Editing a minibinder against the nitrogen fixation protein FixH

The target was FixH from Streptosporangium saharense, possibly a single domain of it: MKRRGTWAAGCAAVLAGAVLWLLWPGGGSEPTVLRSGTEHYRVRLTVERSGTGPVTIDVADLRGRPVTLRSVTVEPVMTNMGHALEPVTTVAQGPGRYRAERLALPMGGAWALTVLMHGPEGTDRATFPVLVAG

The starting binder was a helical design of 94 residues: DERLRALREYFERELRELSGDPRKAFRLARSLLDVAFLAADGEDEEMVAQLGRARRFFDERYARVAGDPEEVYRVARSYVDFVFLAIENYLARQ

Here is the predicted structure of the unmutated complex.
Amino acid sequence: MKRRGTWAAGCAAVLAGAVLWLLWPGGGSEPTVLRSGTEHYRVRLTVERSGTGPVTIDVADLRGRPVTLRSVTVEPVMTNMGHALEPVTTVAQGPGRYRAERLALPMGGAWALTVLMHGPEGTDRATFPVLVAG
Amino acid sequence: DERLRALREYFERELRELSGDPRKAFRLARSLLDVAFLAADGEDEEMVAQLGRARRFFDERYARVAGDPEEVYRVARSYVDFVFLAIENYLARQ
Repeated sequence: MKRRGTWAAGCAAVLAGAVLWLLWPGGGSEPTVLRSGTEHYRVRLTVERSGTGPVTIDVADLRGRPVTLRSVTVEPVMTNMGHALEPVTTVAQGPGRYRAERLALPMGGAWALTVLMHGPEGTDRATFPVLVAG
Repeated sequence: DERLRALREYFERELRELSGDPRKAFRLARSLLDVAFLAADGEDEEMVAQLGRARRFFDERYARVAGDPEEVYRVARSYVDFVFLAIENYLARQ
């Protein structure tokens, strides 16, 4: 006896069971603000414009205090094509605030922006999912 | 982390098996998103917003390329990749 559709549904159901305890959604608006964290930092990425435009990265320690880092760079990768672009080095704008005036995301699609934070305890990485219209 | 990687590998394998049926591949991607959506609801507004934007974004792309099987498959793959990226981002914030 053959039944169709039992393959992925079974495995998805197991993961779904682990995940169904959560609650339901809200909305967002422009600009896009995303948060992440690492072992040492809490990170906020602000993307002011879809596509090429300014990005701001706010970095704080785990207690919420702004941190001074040796450098902060952003490496964009387009997920469906695997196209990594040249990393962009940000400019410090004050304690814990780093800005790149022009981060180029030249193609519409799904992007992963990896923020590399070079601090006194080594390099931490935080990755942000970003969608670009086009 | 090892469980998330295993789940990702499972979906990548399932997508590869569905390369001959791109519409089914897209429905698989959407089902993954719907499950992630239910799980994130009320727990993390940022993830919910990310997934909501992704649903609108990929549904629009699917509609634009519905007559091109290769493009539909690429949309499905990008959809799954984005959902896993969003999950990884959520876990990094915990």

The site lay mostly on the target's strands, at T32 to G37, R42, G109 to A112 and T127 to V132, with loops contributing T79, N80, G108 and G134. All structures and binding outcomes here were computed predictions, and none was measured in an assay. Each variant was made from the baseline, meaning the best design up to that point.

The first variant changed L to E at position 38, in the binder's helix 2. The starting design had no reliable placement on the target, so L38 had no contacts to assign. The variant was predicted to bind better and became the baseline. E38 made no consistent contact with the target, so direct interactions did not explain the gain.

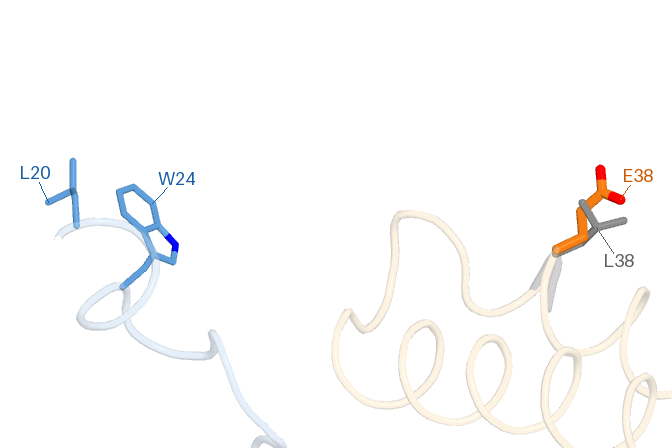
L to E at position 38 with target L20 and W24, showing the old side chain in gray, the new one in orange and target residues in blue. Dashes in these pictures mark polar contacts in a single prediction; the text goes by what most predictions agree on, which may be fewer bonds.

The next variant combined F to Y at position 58, in helix 3, with L to R at position 91, in helix 4. F58 had rested against target L131, while L91 had no regular partner. The predicted verdict was a gain, and both edits were kept. Y58 only grazed target A110 and L131, and R91 made no lasting contact. Binder S78 and D81 lost their contacts with target T79, and binder R93 lost its hydrogen bond to the backbone of target R35. These changes did not account for the improvement.

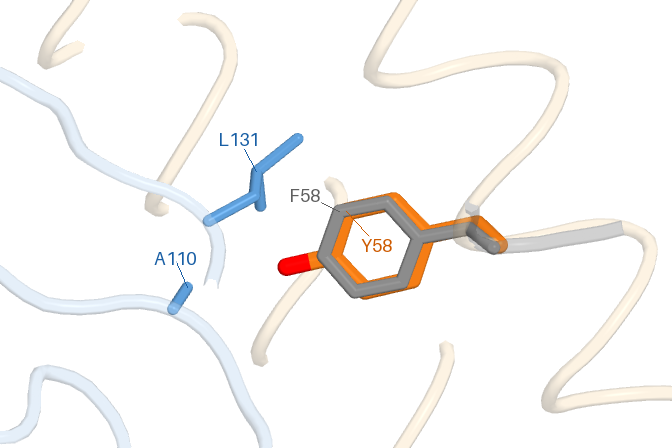
F to Y at position 58, with target A110 and L131.

Two helix 3 edits followed, A to L at position 54 and R to L at position 61. A54 had lightly touched target L131, and R61 had brushed target G108, G109 and G134. When they were introduced, predicted binding declined sharply, and the baseline stayed. The binder could no longer be placed reliably. Leucine may have crowded position 54 or suited the exposed glycine backbone near position 61 poorly, but the two effects were not separated.

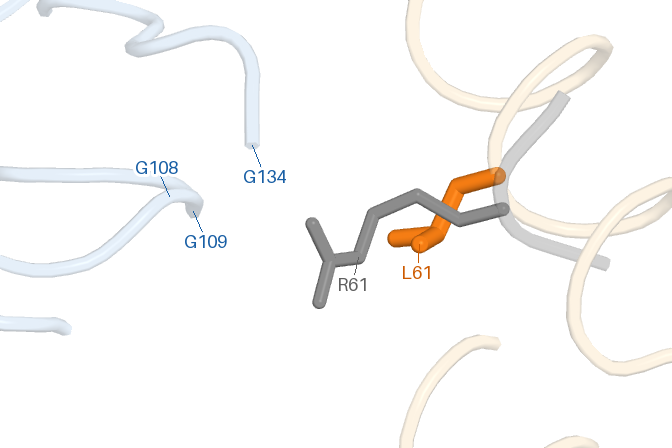
R to L at position 61, with target G108, G109 and G134.

Another variant changed R to I at position 56, F to I at position 57, F to A at position 82 and R to N at position 93. In helix 3, R56 had no stable contact and F57 lay against target G109 and L131. In helix 4, F82 met target P129 and L131, and R93 met target R35 and S36. The edits were expected to leave the binder far less able to bind and were dropped. No dependable pose emerged. Removing both aromatic rings around target L131 was a plausible cause, though neither was isolated.

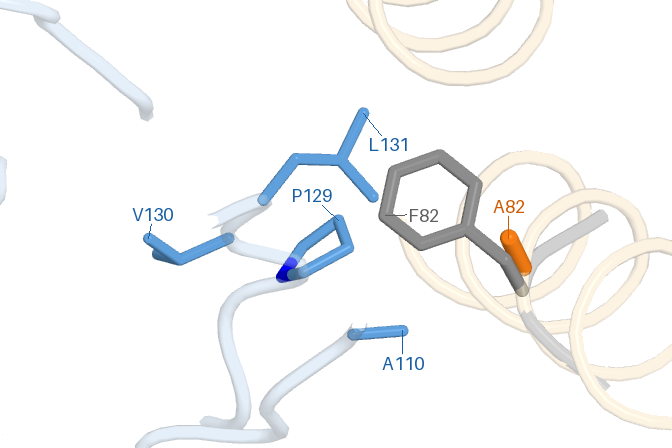
F to A at position 82, laid onto the earlier design's pose, with target A110, P129, V130 and L131.

Next came R to N at position 3, Q to I at position 50, F to A at position 57 and A to L at position 86. R3, in helix 1, had no regular partner. Q50 lay against target L34, F57 covered target G109 and L131, and A86 just reached target P129. This variant was predicted to bind far worse and was set aside. Its placement was uncertain too. Losing the F57 ring may have left a gap, although the other edits could have contributed.

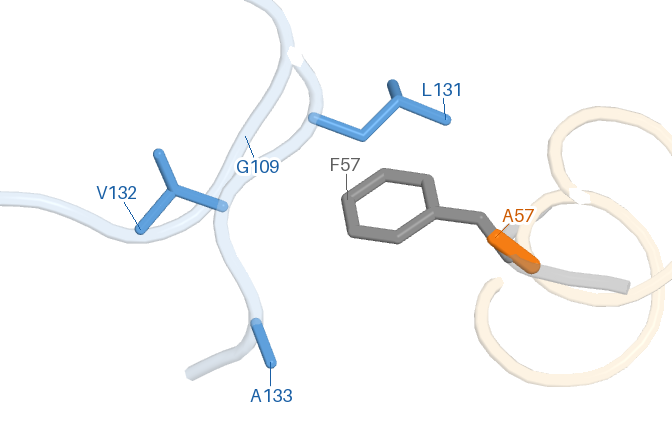
F to A at position 57, overlaid on the earlier design's pose, with target G109, L131, V132 and A133.

The edit E to D at position 46 shortened an acidic side chain in helix 3. E46 had packed against target L34 and formed both a salt bridge with target R35 and a hydrogen bond to its backbone. The computed verdict was neutral, and the baseline kept E46. D46 retained only the salt bridge, and binder S78 stopped packing against target N80. The charge pairing may have mattered more than the extra reach of glutamate.

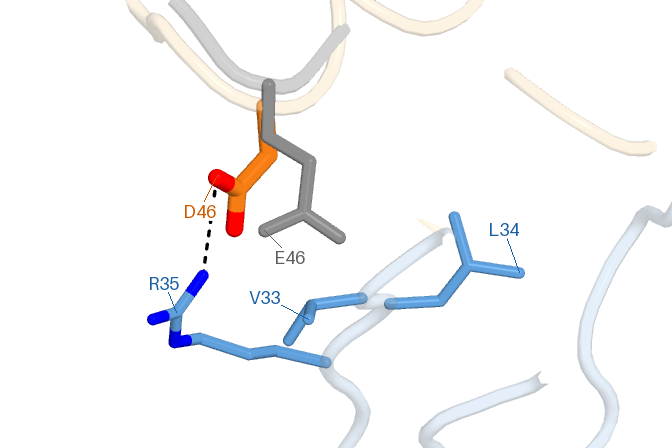
E to D at position 46, with target V33, L34 and R35.

The edit A to I at position 86 enlarged a helix 4 residue that had only skimmed target P129. With it in place, predicted binding improved greatly, and the variant became the baseline. I86 packed against P129. The branched hydrocarbon probably filled space beside the nonpolar proline ring that alanine had left open. The earlier leucine at this position had come with three other edits, so it was no clean test of added bulk.

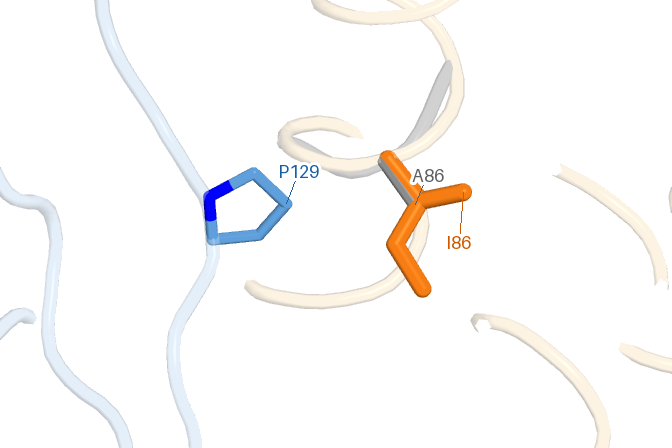
A to I at position 86, with target P129.

The edit D to E at position 81 lengthened a helix 4 residue that had no persistent target contact. The variant was predicted to leave the binder about as able to bind as before and was not adopted. E81 reached target T79, while binder E46 lost its packing against target L34. The two small changes may have offset each other.

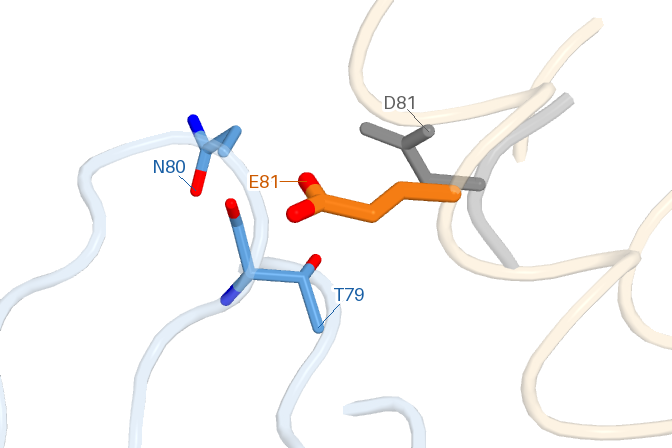
D to E at position 81, with target T79 and N80.

A helix 3 variant paired R to E at position 53 with F to R at position 57. R53 had grazed target T32, L34 and L131, and F57 had sat on target G109 and L131. The pair bound far worse in the prediction and was discarded. The binder shifted, with E53 against target L131 and R57 against target A133. Binder S78 gained hydrogen bonds to target T79, and binder Q50 left target L34. Charged side chains were probably a poor match for this largely nonpolar patch.

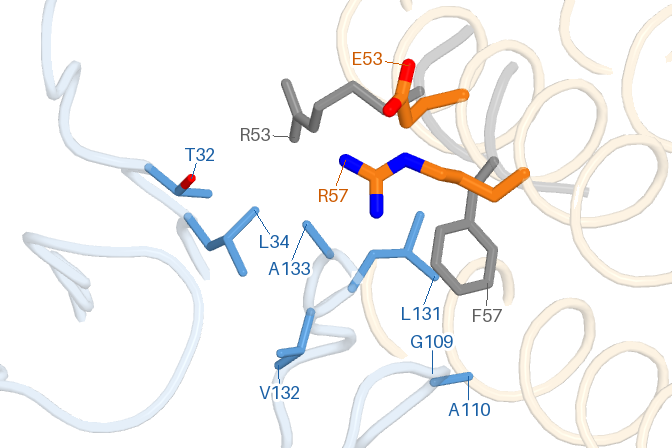
F to R at position 57 and R to E at position 53, with target residues including G109, L131 and A133.

The following variant changed D to K at position 41, in a loop, along with R to S at position 77, D to E at position 81 and Y to A at position 90, all in helix 4. None of the old residues had held a consistent target contact. The modelled verdict was a gain, and all four edits were carried forward. S77 hydrogen bonded to target N80, while E81 packed against target T79 and bonded to the N80 backbone. Binder R74 also gained a backbone hydrogen bond with N80, and K41 and A90 found no regular partners. The polar network on this target loop was a likely reason, but no single edit could be credited, and E81 alone had been neutral.

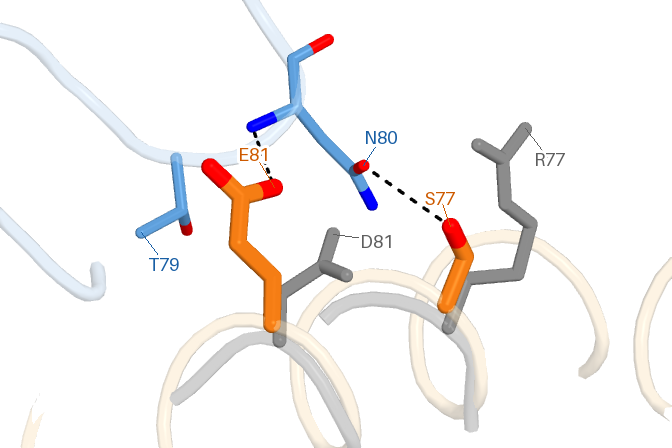
D to E at position 81 and R to S at position 77, with target T79 and N80.

The edit A to R at position 6 fell in helix 1, where A6 had no stable contact with the target. When it was introduced, predicted binding held about steady, and the baseline was unchanged. R6 made no lasting contact either, so the added charge was probably too far from the interface to matter.

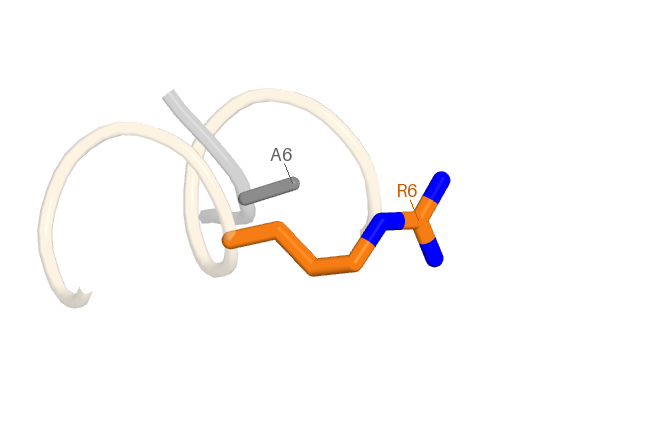
A to R at position 6, with no target residue near enough to draw.

The edit F to V at position 57 replaced the ring lying over target G109 and L131 with a small branched side chain. It was predicted to leave the binder much less able to bind and was not kept. V57 still met L131 but no longer reached G109. Binder R61 lost its hydrogen bonds to the backbone of target G108 and G134, and binder S77 lost its bond to target N80. This single edit suggested that hydrophobicity alone was insufficient, and that the broad ring helped seat the polar contacts as well.

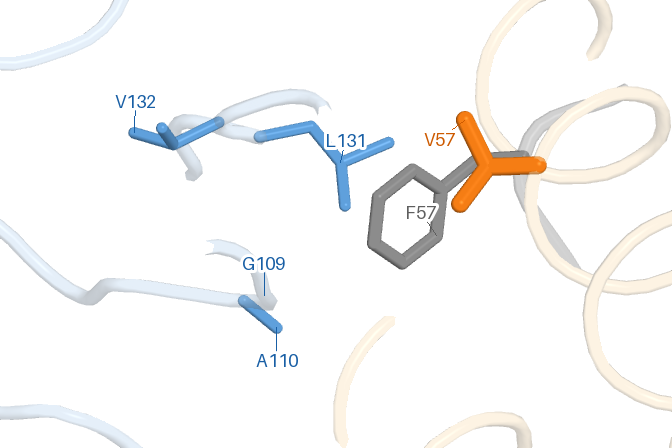
F to V at position 57, with target G109, A110, L131 and V132.

Another variant combined L to S at position 33, V to L at position 35, F to A at position 57 and R to E at position 74. Binder L33 and V35, in helix 2, had no regular target partners. F57 covered target G109 and L131, and R74 shared a backbone hydrogen bond with target N80. The variant was predicted to bind far worse, and the baseline stood. A57 touched only L131, and the other new residues made no consistent contact. The same R61 and S77 bonds disappeared as with valine, which fitted the loss of the ring without clearing the other edits.

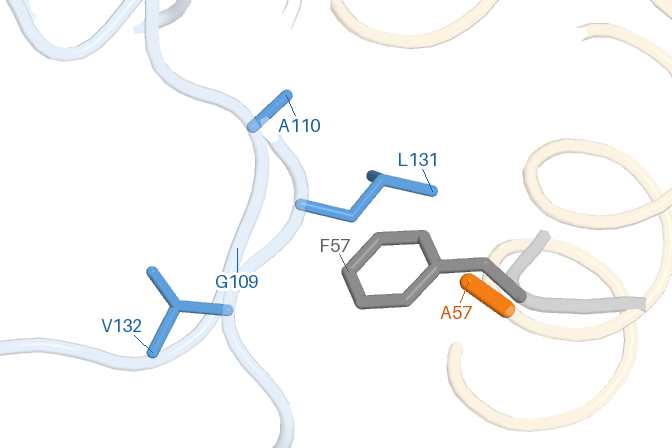
F to A at position 57, with target G109, A110, L131 and V132.

In helix 4, E to K at position 81 was paired with L to F at position 85. E81 had engaged target T79 and N80, and L85 had rested on target A112. The predicted verdict was a loss, and neither edit was kept. F85 spread across target A112, T127, F128 and P129, but K81 had no lasting contact. Binder R74 and S77 lost their bonds to target N80, as did binder N89 to the backbone of target T127. The charge reversal may have upset the loop network, or the ring may have displaced its neighbours.

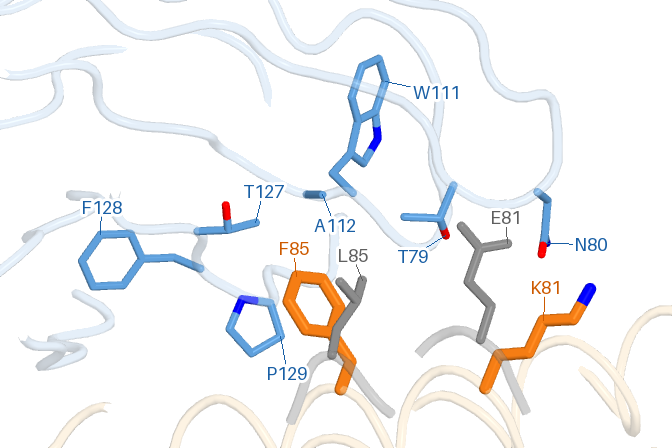
L to F at position 85 and E to K at position 81, with target residues including T79, N80, A112 and P129.

A further variant changed Q to I at position 50 and F to Y at position 82. Q50 had touched target L34, and F82 had nestled among target A110, P129, V130 and L131. With these edits, computed binding declined steeply, and the baseline was retained. I50 still met L34. Y82 packed against target T79, A110, P129 and L131 and hydrogen bonded to the backbone of target W111 and V130, while binder L85 gained contact with P129. The added contacts did not explain the loss. Burying a hydroxyl may have cost more than its bonds repaid, but the edit at position 50 could also have been responsible.

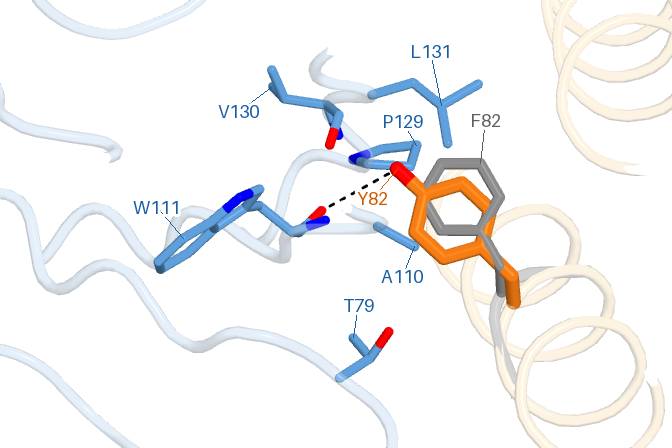
F to Y at position 82, with target T79, A110, W111, P129, V130 and L131.

The edit F to W at position 57 came with A to V at position 92, in helix 4. F57 had lain on target G109 and L131, and the backbone of A92 had hydrogen bonded to that of target G37. The pair was expected to leave the binder far less able to bind and was rejected. W57 kept both packing partners and bonded to the backbone of target V132, while V92 met target S36 in place of the G37 bond. Binder R61 lost its bonds to target G108 and G134, and binder N89 its bond to target T127. Extra bulk at either position may have pushed the helices out of register with the target.

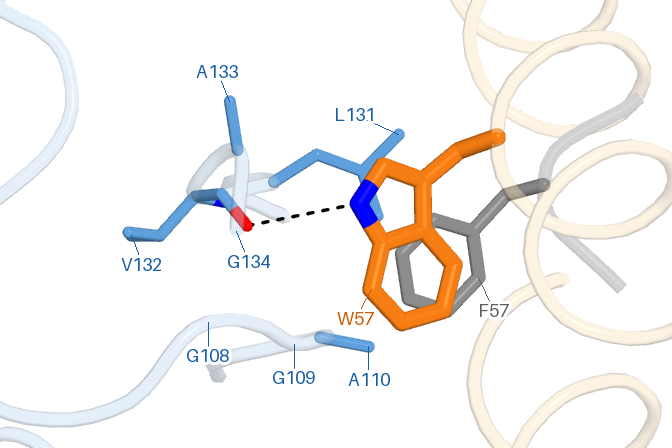
F to W at position 57, with target residues including G108, G109, L131, V132 and G134.

The best design overall carried E38, K41, Y58, S77, E81, I86, A90 and R91 as its changes. It had a confidently modelled interface and was predicted to bind far better than the start: DERLRALREYFERELRELSGDPRKAFRLARSLLDVAFEAAKGEDEEMVAQLGRARRFYDERYARVAGDPEEVYRVASSYVEFVFLIIENARARQ

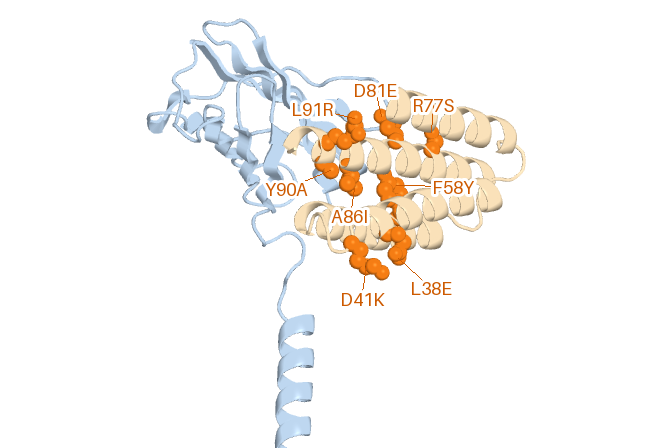
The whole final complex, with the target in pale blue, the binder in pale orange and side chains that differ from the start as orange spheres.

The predictions favored a binder whose helices 3 and 4 laid a closely fitted nonpolar surface across the target's strands. Binder F57 covered target G109 and L131, F82 sat among target A110 and P129 to L131, L85 met target A112, and I86 met target P129. Single edits gave the clearest support to phenylalanine at position 57 and isoleucine at position 86, whereas the case for F82 and L85 rested on combined edits.

Around that core, the predictions favored polar partners. An acid at binder position 46, either E or D, paired with target R35, and binder Q50 lay against target L34. Binder R61 bonded to the target backbone at G108 and G134, with binder R64 also reaching G134. Binder R74, S77, S78 and E81 engaged the target's T79 and N80 loop, while binder N89, A92 and R93 together met target R35, G37 and T127. The changes to avoid were smaller or charged residues at position 57 and, less certainly, tryptophan there, leucine at 61, lysine at 81, alanine or tyrosine at 82, and more bulk at 85 or 92. Additional contacts alone were no guarantee of better predicted binding.